The binder covers an alanine-rich helix on its target, a VOC family protein from Oceanospirillaceae, along with the loop that follows that helix. Small, nonpolar side chains make up the middle of this surface, and charged ones line its rim. The structures and binding changes described here are a computational model's predictions, not observations.

Target sequence: MPEQTHLITPYIMVKDADTSLDFYQRAFGFEGAVMMRDPAGKAVHAEVRRNGVLIAMFATEGAFGSTQQSPASSGLPSPIGLYMYCEDVDALVARAVAAGAEAVGEVDTQFWGDRTGCLRDPDGYGWTFATQVADFDPSKIPPGFKSDF

The starting design is a 75-residue minibinder: GYESAEDLLENPPPGVSEEAVRRAIILYRFLEQSPELAEELLEAVDEVPEYSPEEKEFLKEFIDLAAEELRRERQ

Computed backbone of the complex, before any changes:
């Protein structure tokens, strides 16, 4: 069993896991593989990792009789965002956009000290990549917001 | 360039989608900060199976020309 650094791993449905695997490798630089195929050859379990750490698991829609749909298939935005730290968010976003990802907004430094870039993958899932560039400073919370920091 | 970007969006080259032009404009912004990324961006574009030959040619030529211009301006 691979070692996890977090108790929860995303498991998502995609239109075609072979296509999504290729995208995640090219656009986000992940290592990955299809781990299981059904008798018809459909990829029903795939994994992507970074530096040996499992990032996400995914399956082609319909796998194991599931009715779950990707945002691209349902036409509804994903209510879940995937927030992941990386060494250089500017370079990552540039490479991902060149590789076909959709940039959502601009790469910018947030008041909590992270420089973030938001990308939408072809299945409609949102990824926020972040590089910490400053420590969190509660005095930078926007005026009028109540906080417990 | 920003007026040139708006002209490209209104009058894209033949066979080049508005989406490809928007992508080029975004990539230009990153090249302004880090023109050394050009080689990696060219490779990434070339490997996308969903891009048409016209889109690949446009994006690669744009990246090459932008990076060369920006390096000269930094001299």
């Amino acid at each position: 069993m691979p070692e996890q650094t977090h108790l929860i791993t995303p498991y998502i449905m995609v239109k075609d896991a072979d296509t999504s695997l290729d995208f995640y490798q090219r656009a986000f630089g992940f290592e990955g593989a299809v781990m299981m195929r059904d008798p018809a050859g459909k990829a029903v379990h795939a994994e992507v990792r970074r530096n040996g750490v499992l990032i996400a698991m995914f399956a082609t829609e319909g796998a194991f009789g599931s009715t779950q749909q990707s945002p691209a298939s349902s036409g509804l935005p994903s209510p879940i965002g995937l927030y992941m730290y990386c060494e250089d968010v500017d370079a990552l976003v540039a490479r991902a956009v060149a590789a076909g990802a959709e940039a959502v907004g601009e790469v910018d430094t947030q008041f909590w000290g992270d420089r973030t870039g938001c990308l939408r993958d072809p299945d409609g899932y949102g990824w926020t990549f972040a590089t910490q560039v400053a420590d969190f400073d509660p005095s930078k919370i926007p005026p009028g917001f109540k906080s417990d920091f | 360039g920003y007026e040139s970007a708006e002209d490209l969006l209104e009058n894209p080259p033949p066979g080049v989608s508005e989406e490809a032009v928007r992508r080029a404009i975004i990539l230009y912004r990153f090249l302004e900060q880090s023109p050394e990324l050009a080689e990696e961006l060219l490779e990434a574009v070339d490997e996308v199976p969903e891009y048409s030959p016209e889109e690949k040619e446009f994006l690669k030529e744009f990246i090459d020309l932008a990076a060369e211009e920006l390096r000269r301006e930094r001299q």

The binder's second and third helices lie against the target helix, which runs through Asp90 to Ala99, and a binder loop reaches toward the target's Arg26. Each candidate makes one change to the working design, the best sequence so far, and is compared with it.

By the model's reckoning, the Y51F candidate is a weaker binder than the starting design. Tyr51, in the binder's loop, hydrogen-bonds to the backbone of target Ala98 and Gly100. Phenylalanine still rests on Gly100 but has no hydroxyl to make those bonds, which probably explains the loss.

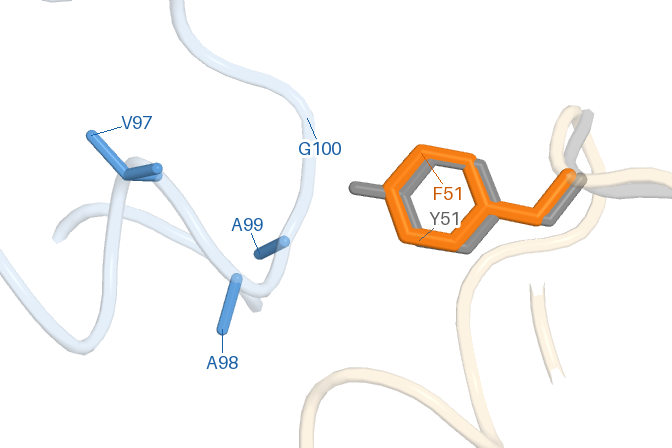
Y51F beside target residues Val97 to Gly100, with the old side chain gray, the new one orange and the target's residues blue. The close-ups each come from a single predicted structure, whose polar contacts are dashed; the text counts only contacts that most of the models share.

E40I, when placed in the working design, leaves predicted binding about where it was. Glu40, on the binder's third helix, forms a salt bridge with target Arg95, whereas isoleucine lies against that arginine. Nonpolar contact may make up for the lost charge pair. The working design keeps glutamate.

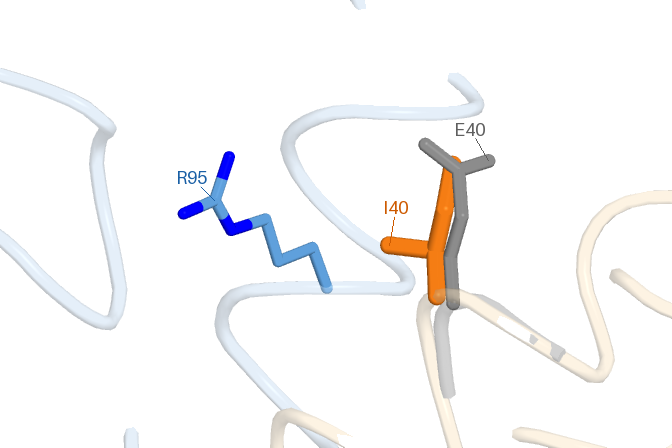
E40I next to the target's Arg95.

Following V45Q, computed binding is greatly reduced. Val45, also on the third helix, sits against target Ala98, and with glutamine the model cannot place the binder reliably. A longer, polar side chain is probably a poor neighbor for the alanine's methyl group.

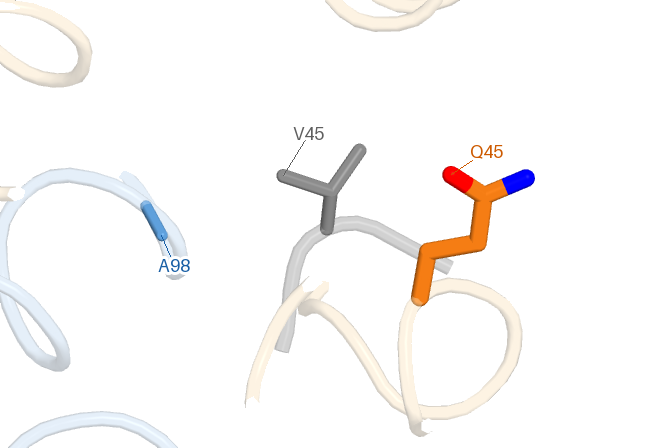
V45Q laid onto the earlier design's pose, beside target Ala98.

With I26N, predicted binding weakens. Ile26, on the binder's second helix, presses on target Val97. Asparagine only grazes Val97 and Ala103, and the binder's Leu27 loses contact with target Ala94, suggesting that this patch needs a nonpolar partner.

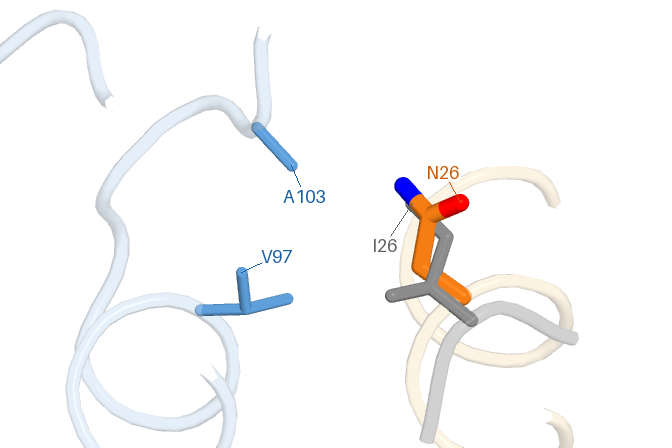
I26N with target Val97 and Ala103.

The model makes the R23F candidate a far weaker binder than the working design. From the second helix, Arg23 lies across target Val97 and Gly100 and hydrogen-bonds to the backbone of Val97 and Ala101. The end of a helix exposes carbonyl oxygens that suit arginine's charged donor group. Phenylalanine cannot donate to them, and no dependable binding arrangement emerges.

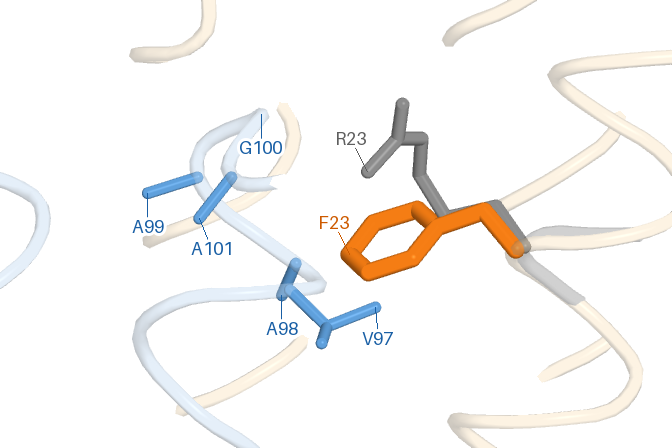
R23F overlaid on the earlier pose, with target residues Val97 to Ala101.

R23L shifts modelled binding sharply for the worse. Leucine could in principle mimic the nonpolar stem of Arg23, but not its hydrogen bonds, and the binder's placement is again uncertain. Nonpolar bulk alone appears insufficient here.

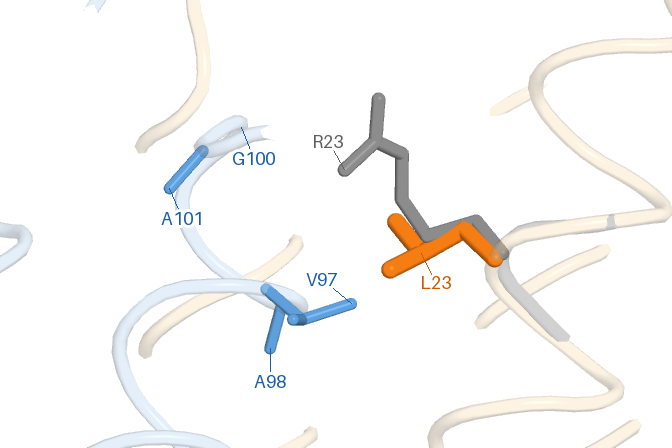
R23L overlaid on the earlier pose, near target Val97, Ala98, Gly100 and Ala101.

Following V45L, expected binding falls steeply. Where valine fits against target Ala98, leucine yields no convincing complex. Since both polar glutamine and nonpolar leucine do badly, the likely problem is a lack of room for a longer side chain.

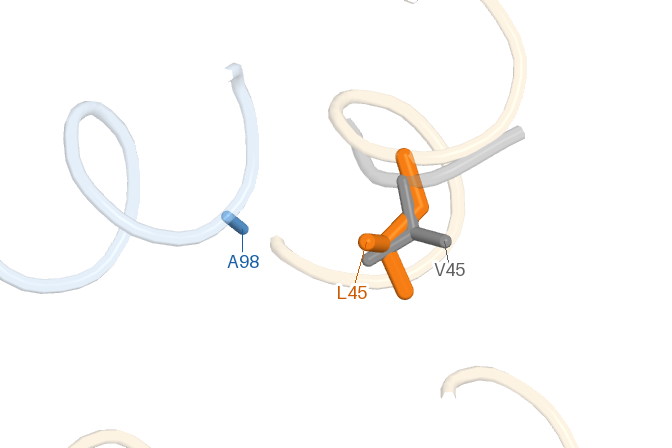
V45L beside the target's Ala98.

With V48T, predicted binding improves. Val48, in the binder's loop, touches target Ala99. Threonine has nearly the same shape and keeps that contact, while adding a hydrogen bond to target Arg26; the binder's Tyr51 also settles against target Ala98. The gain plausibly comes from adding a polar interaction without sacrificing fit. This candidate becomes the working design.

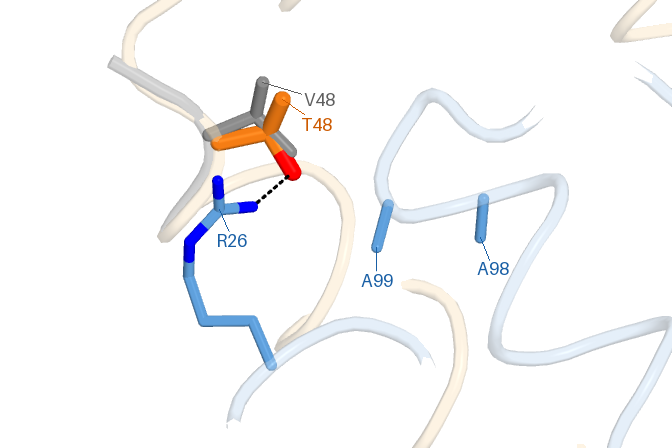
V48T with target Arg26, Ala98 and Ala99.

By the model's estimate, the L27I candidate binds far more weakly than this new working design. Leu27, on the second helix, spans target Ala94, Val97 and Ala98, but isoleucine reaches only Ala98. The two side chains have the same atoms and branch at different points, so shape seems to matter as well as hydrophobicity.

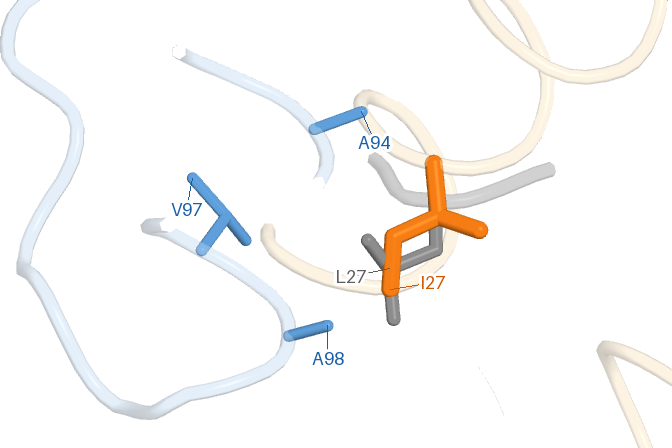
L27I facing target Ala94, Val97 and Ala98.

T48N, placed in the working design, gives a large unfavorable shift in predicted binding. Asparagine stays against target Ala99 but trades the hydrogen bond to Arg26 for one to the Ala99 backbone. Although the binder's Pro49 now touches Arg26, its Glu50 loses a salt bridge to that arginine, and its Tyr51 loses a bond to the backbone of target Val97. A different polar group apparently unsettles the surrounding loop.

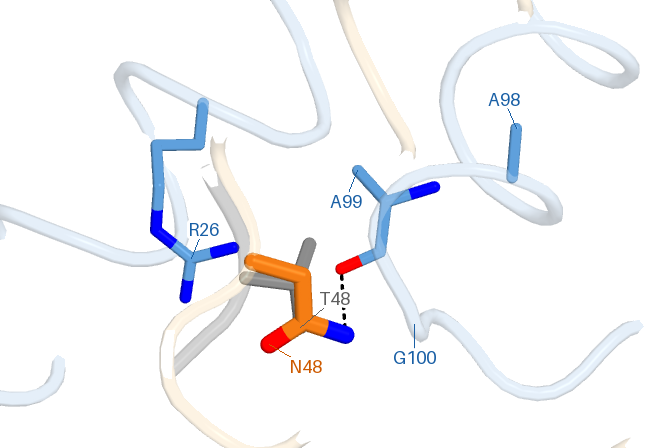
T48N among target Arg26, Ala98, Ala99 and Gly100.

Following T48A, modelled binding is reduced. Alanine keeps the contact with target Ala99 but cannot hydrogen-bond to Arg26, consistent with a useful role for threonine's hydroxyl. Other shifts may contribute: binder Pro49 meets Arg26, binder Phe30 exchanges target Val93 and Val107 for Ala91, and binder Glu19 comes near the like-charged target Glu102. Thr48 stays.

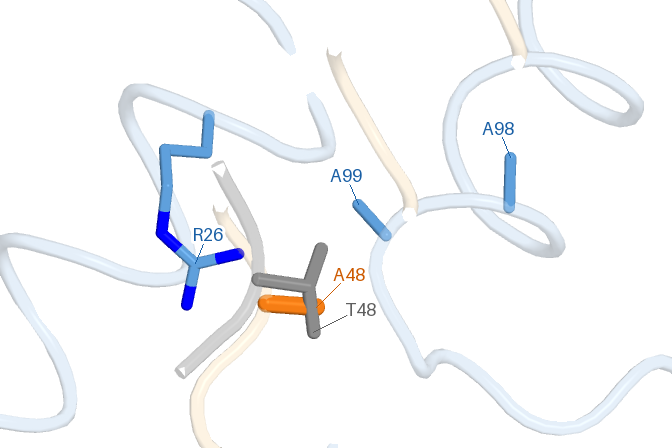
T48A near target Arg26, Ala98 and Ala99.

With Y51S, predicted binding weakens greatly. In the working design, Tyr51 rests on target Ala98 and Gly100 and bonds to the backbone of those residues and Val97. Serine makes no lasting contact, and binder Arg23 loses its bond to target Ala101. Taken with Y51F, this suggests that the site needs both a hydroxyl and a ring to carry it to the target.

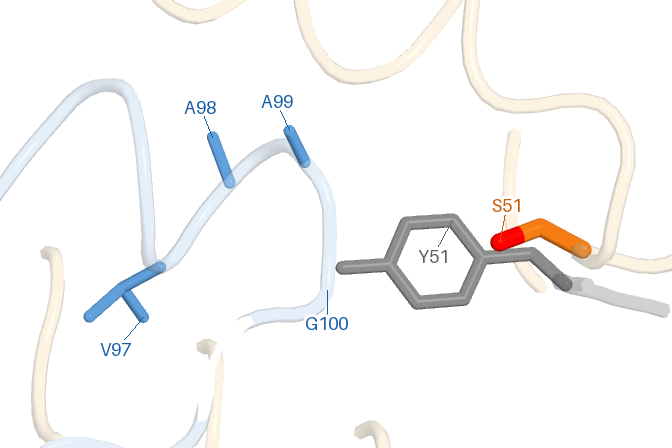
Y51S with target residues Val97 to Gly100.

The R23Q candidate is computed to be a much weaker binder than the working design. Arginine's grip on the backbone of target Val97 and Ala101 gives way to a complex the model cannot settle. Glutamine can donate hydrogen bonds, but it is shorter and neutral, so reach, positive charge or both probably matter too.

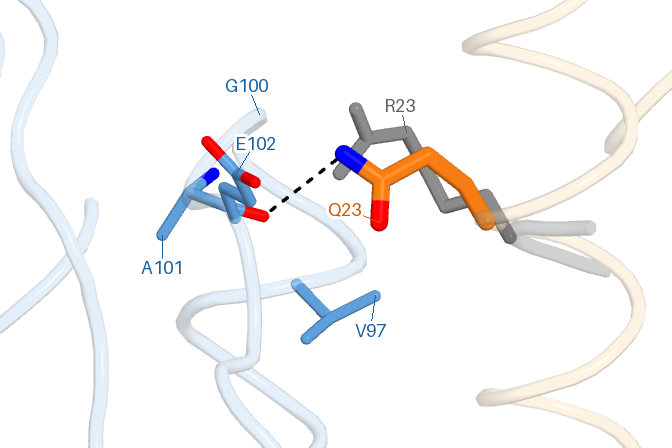
R23Q near target Val97, Gly100, Ala101 and Glu102.

I25K, introduced into the working design, shifts predicted binding favorably. Neither isoleucine nor lysine at this second-helix position makes a stable contact with the target, so the contacts do not explain the gain. Lysine may simply suit a solvent-facing spot better, though that is conjecture. The change is carried forward alongside V48T.

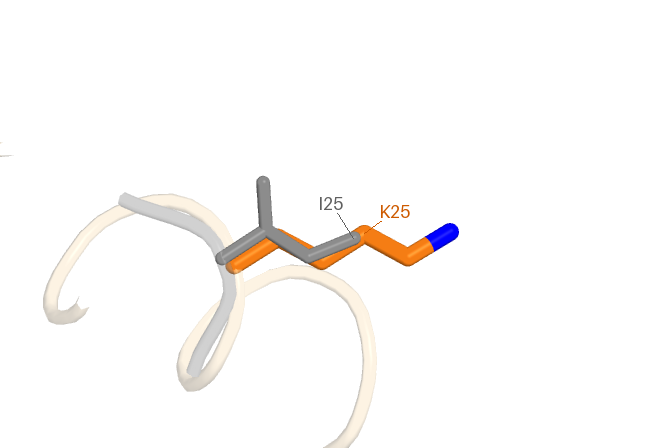
I25K on the binder, with no target residue close enough to draw.

Following E47W, expected binding declines. Glu47, at the end of the third helix, only brushes target Arg26, while tryptophan leans against it. Added contact need not help: removing a negative charge near the arginine may cost more than the ring provides.

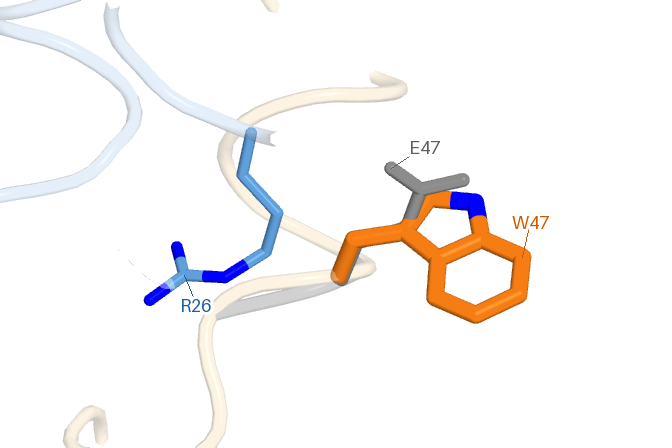
E47W next to the target's Arg26.

With F30A, predicted binding holds roughly steady. Phe30, on the second helix, covers target Asp90, Val93, Ala94 and Val107, whereas alanine just skims Asp90 and Ala94. Binder Arg23 gains a hydrogen bond to the backbone of target Gly100, which may compensate, or the ring may contribute less than its footprint suggests. Phenylalanine is retained.

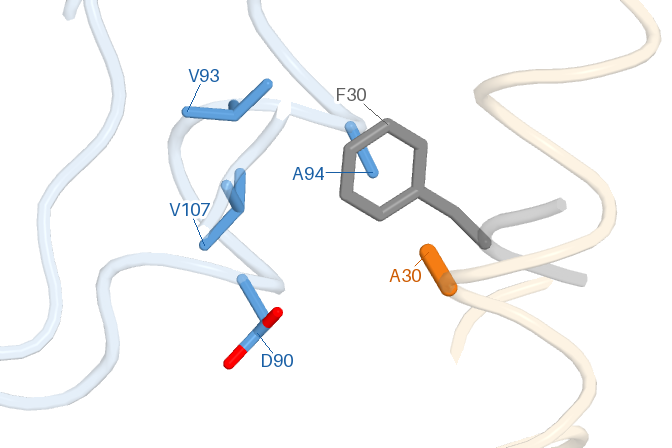
F30A facing target Asp90, Val93, Ala94 and Val107.

By the model's reckoning, the D46E candidate is about as good a binder as the working design. Neither residue at this third-helix position engages the target consistently, and the charge is preserved, so little difference is unsurprising. Asp46 remains.

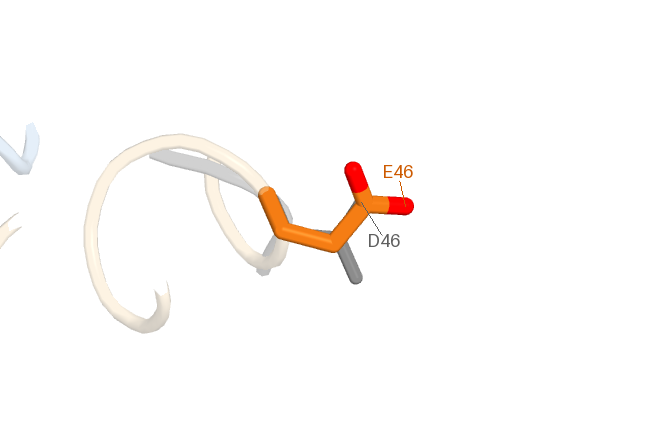
D46E on the binder, with no target residue near enough to show.

E40A shifts computed binding unfavorably. In the working design, Glu40 both lies against target Arg95 and pairs with its charge, while alanine scarcely reaches it. Given that isoleucine is tolerated in the starting design, the position seems to need enough side chain to engage Arg95, by charge or by packing.

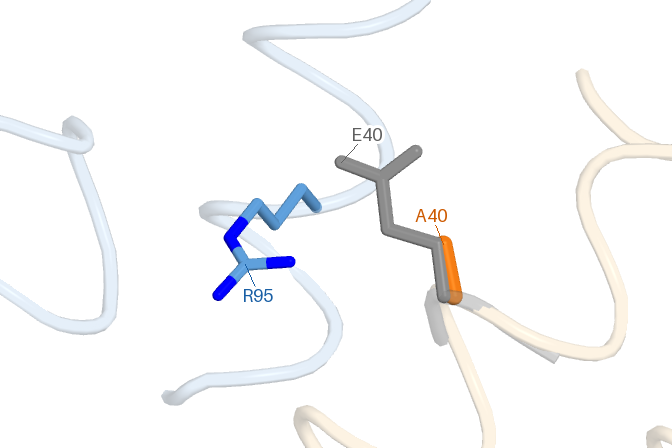
E40A beside the target's Arg95.

Following F30V, predicted binding is reduced. Of the target residues under the phenylalanine ring, valine holds only Ala94. Binder Glu40 also stops lying against target Arg95, although Arg23 gains a backbone bond to target Gly100 and Tyr51 comes to rest on that glycine. Since alanine is tolerated, losing the ring is an incomplete explanation; valine's branching close to the backbone may suit the helix less well.

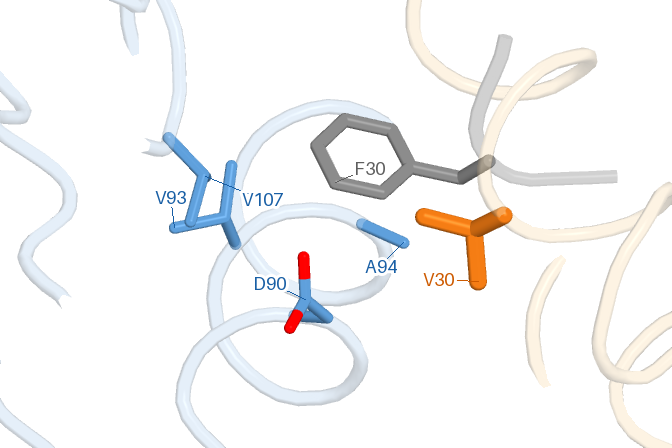
F30V with target Asp90, Val93, Ala94 and Val107.

The best design overall is I25K/V48T, predicted to bind far better than the start, with a confidently modelled interface. Its sequence is: GYESAEDLLENPPPGVSEEAVRRAKILYRFLEQSPELAEELLEAVDETPEYSPEEKEFLKEFIDLAAEELRRERQ

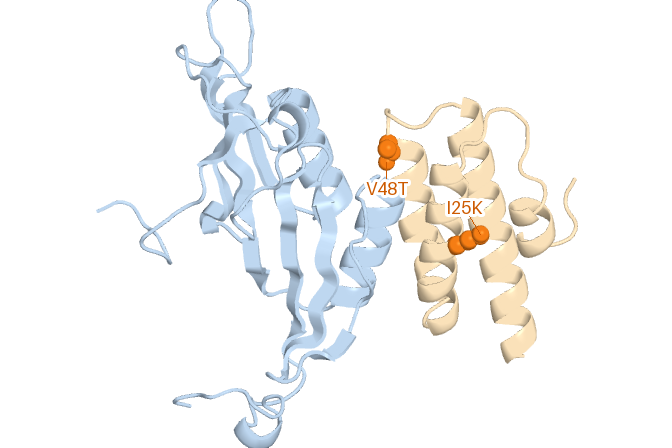
The whole final complex, with the target pale blue, the binder pale orange and the side chains changed by I25K/V48T as orange spheres.

The predictions favor a binder that fits closely over the target's small nonpolar residues and hydrogen-bonds to the backbone where the helix ends. For the close fit, they favor Ile26, Leu27 and Val45 on the binder, set over target Ala94, Val97 and Ala98. For the backbone bonds, they favor the long, charged Arg23 and the ring-borne hydroxyl of Tyr51.

At the rim, the model prefers a compact hydroxyl-bearing side chain at binder position 48, where threonine joins Glu50 in engaging target Arg26, and a residue at position 40 large enough to meet target Arg95. Binder position 30 accepts phenylalanine or alanine. Away from the interface, lysine does better than isoleucine at position 25, and either acidic residue serves at 46.

The binder changes that the predictions argue against are replacing Arg23 with a neutral residue, stripping Tyr51 of its hydroxyl or its ring, lengthening Val45, moving the branch of Leu27 and making Ile26 polar. They also disfavor asparagine or alanine at 48, alanine at 40, valine at 30 and tryptophan at 47. On this surface, even a swap between similar nonpolar residues can carry a large predicted cost.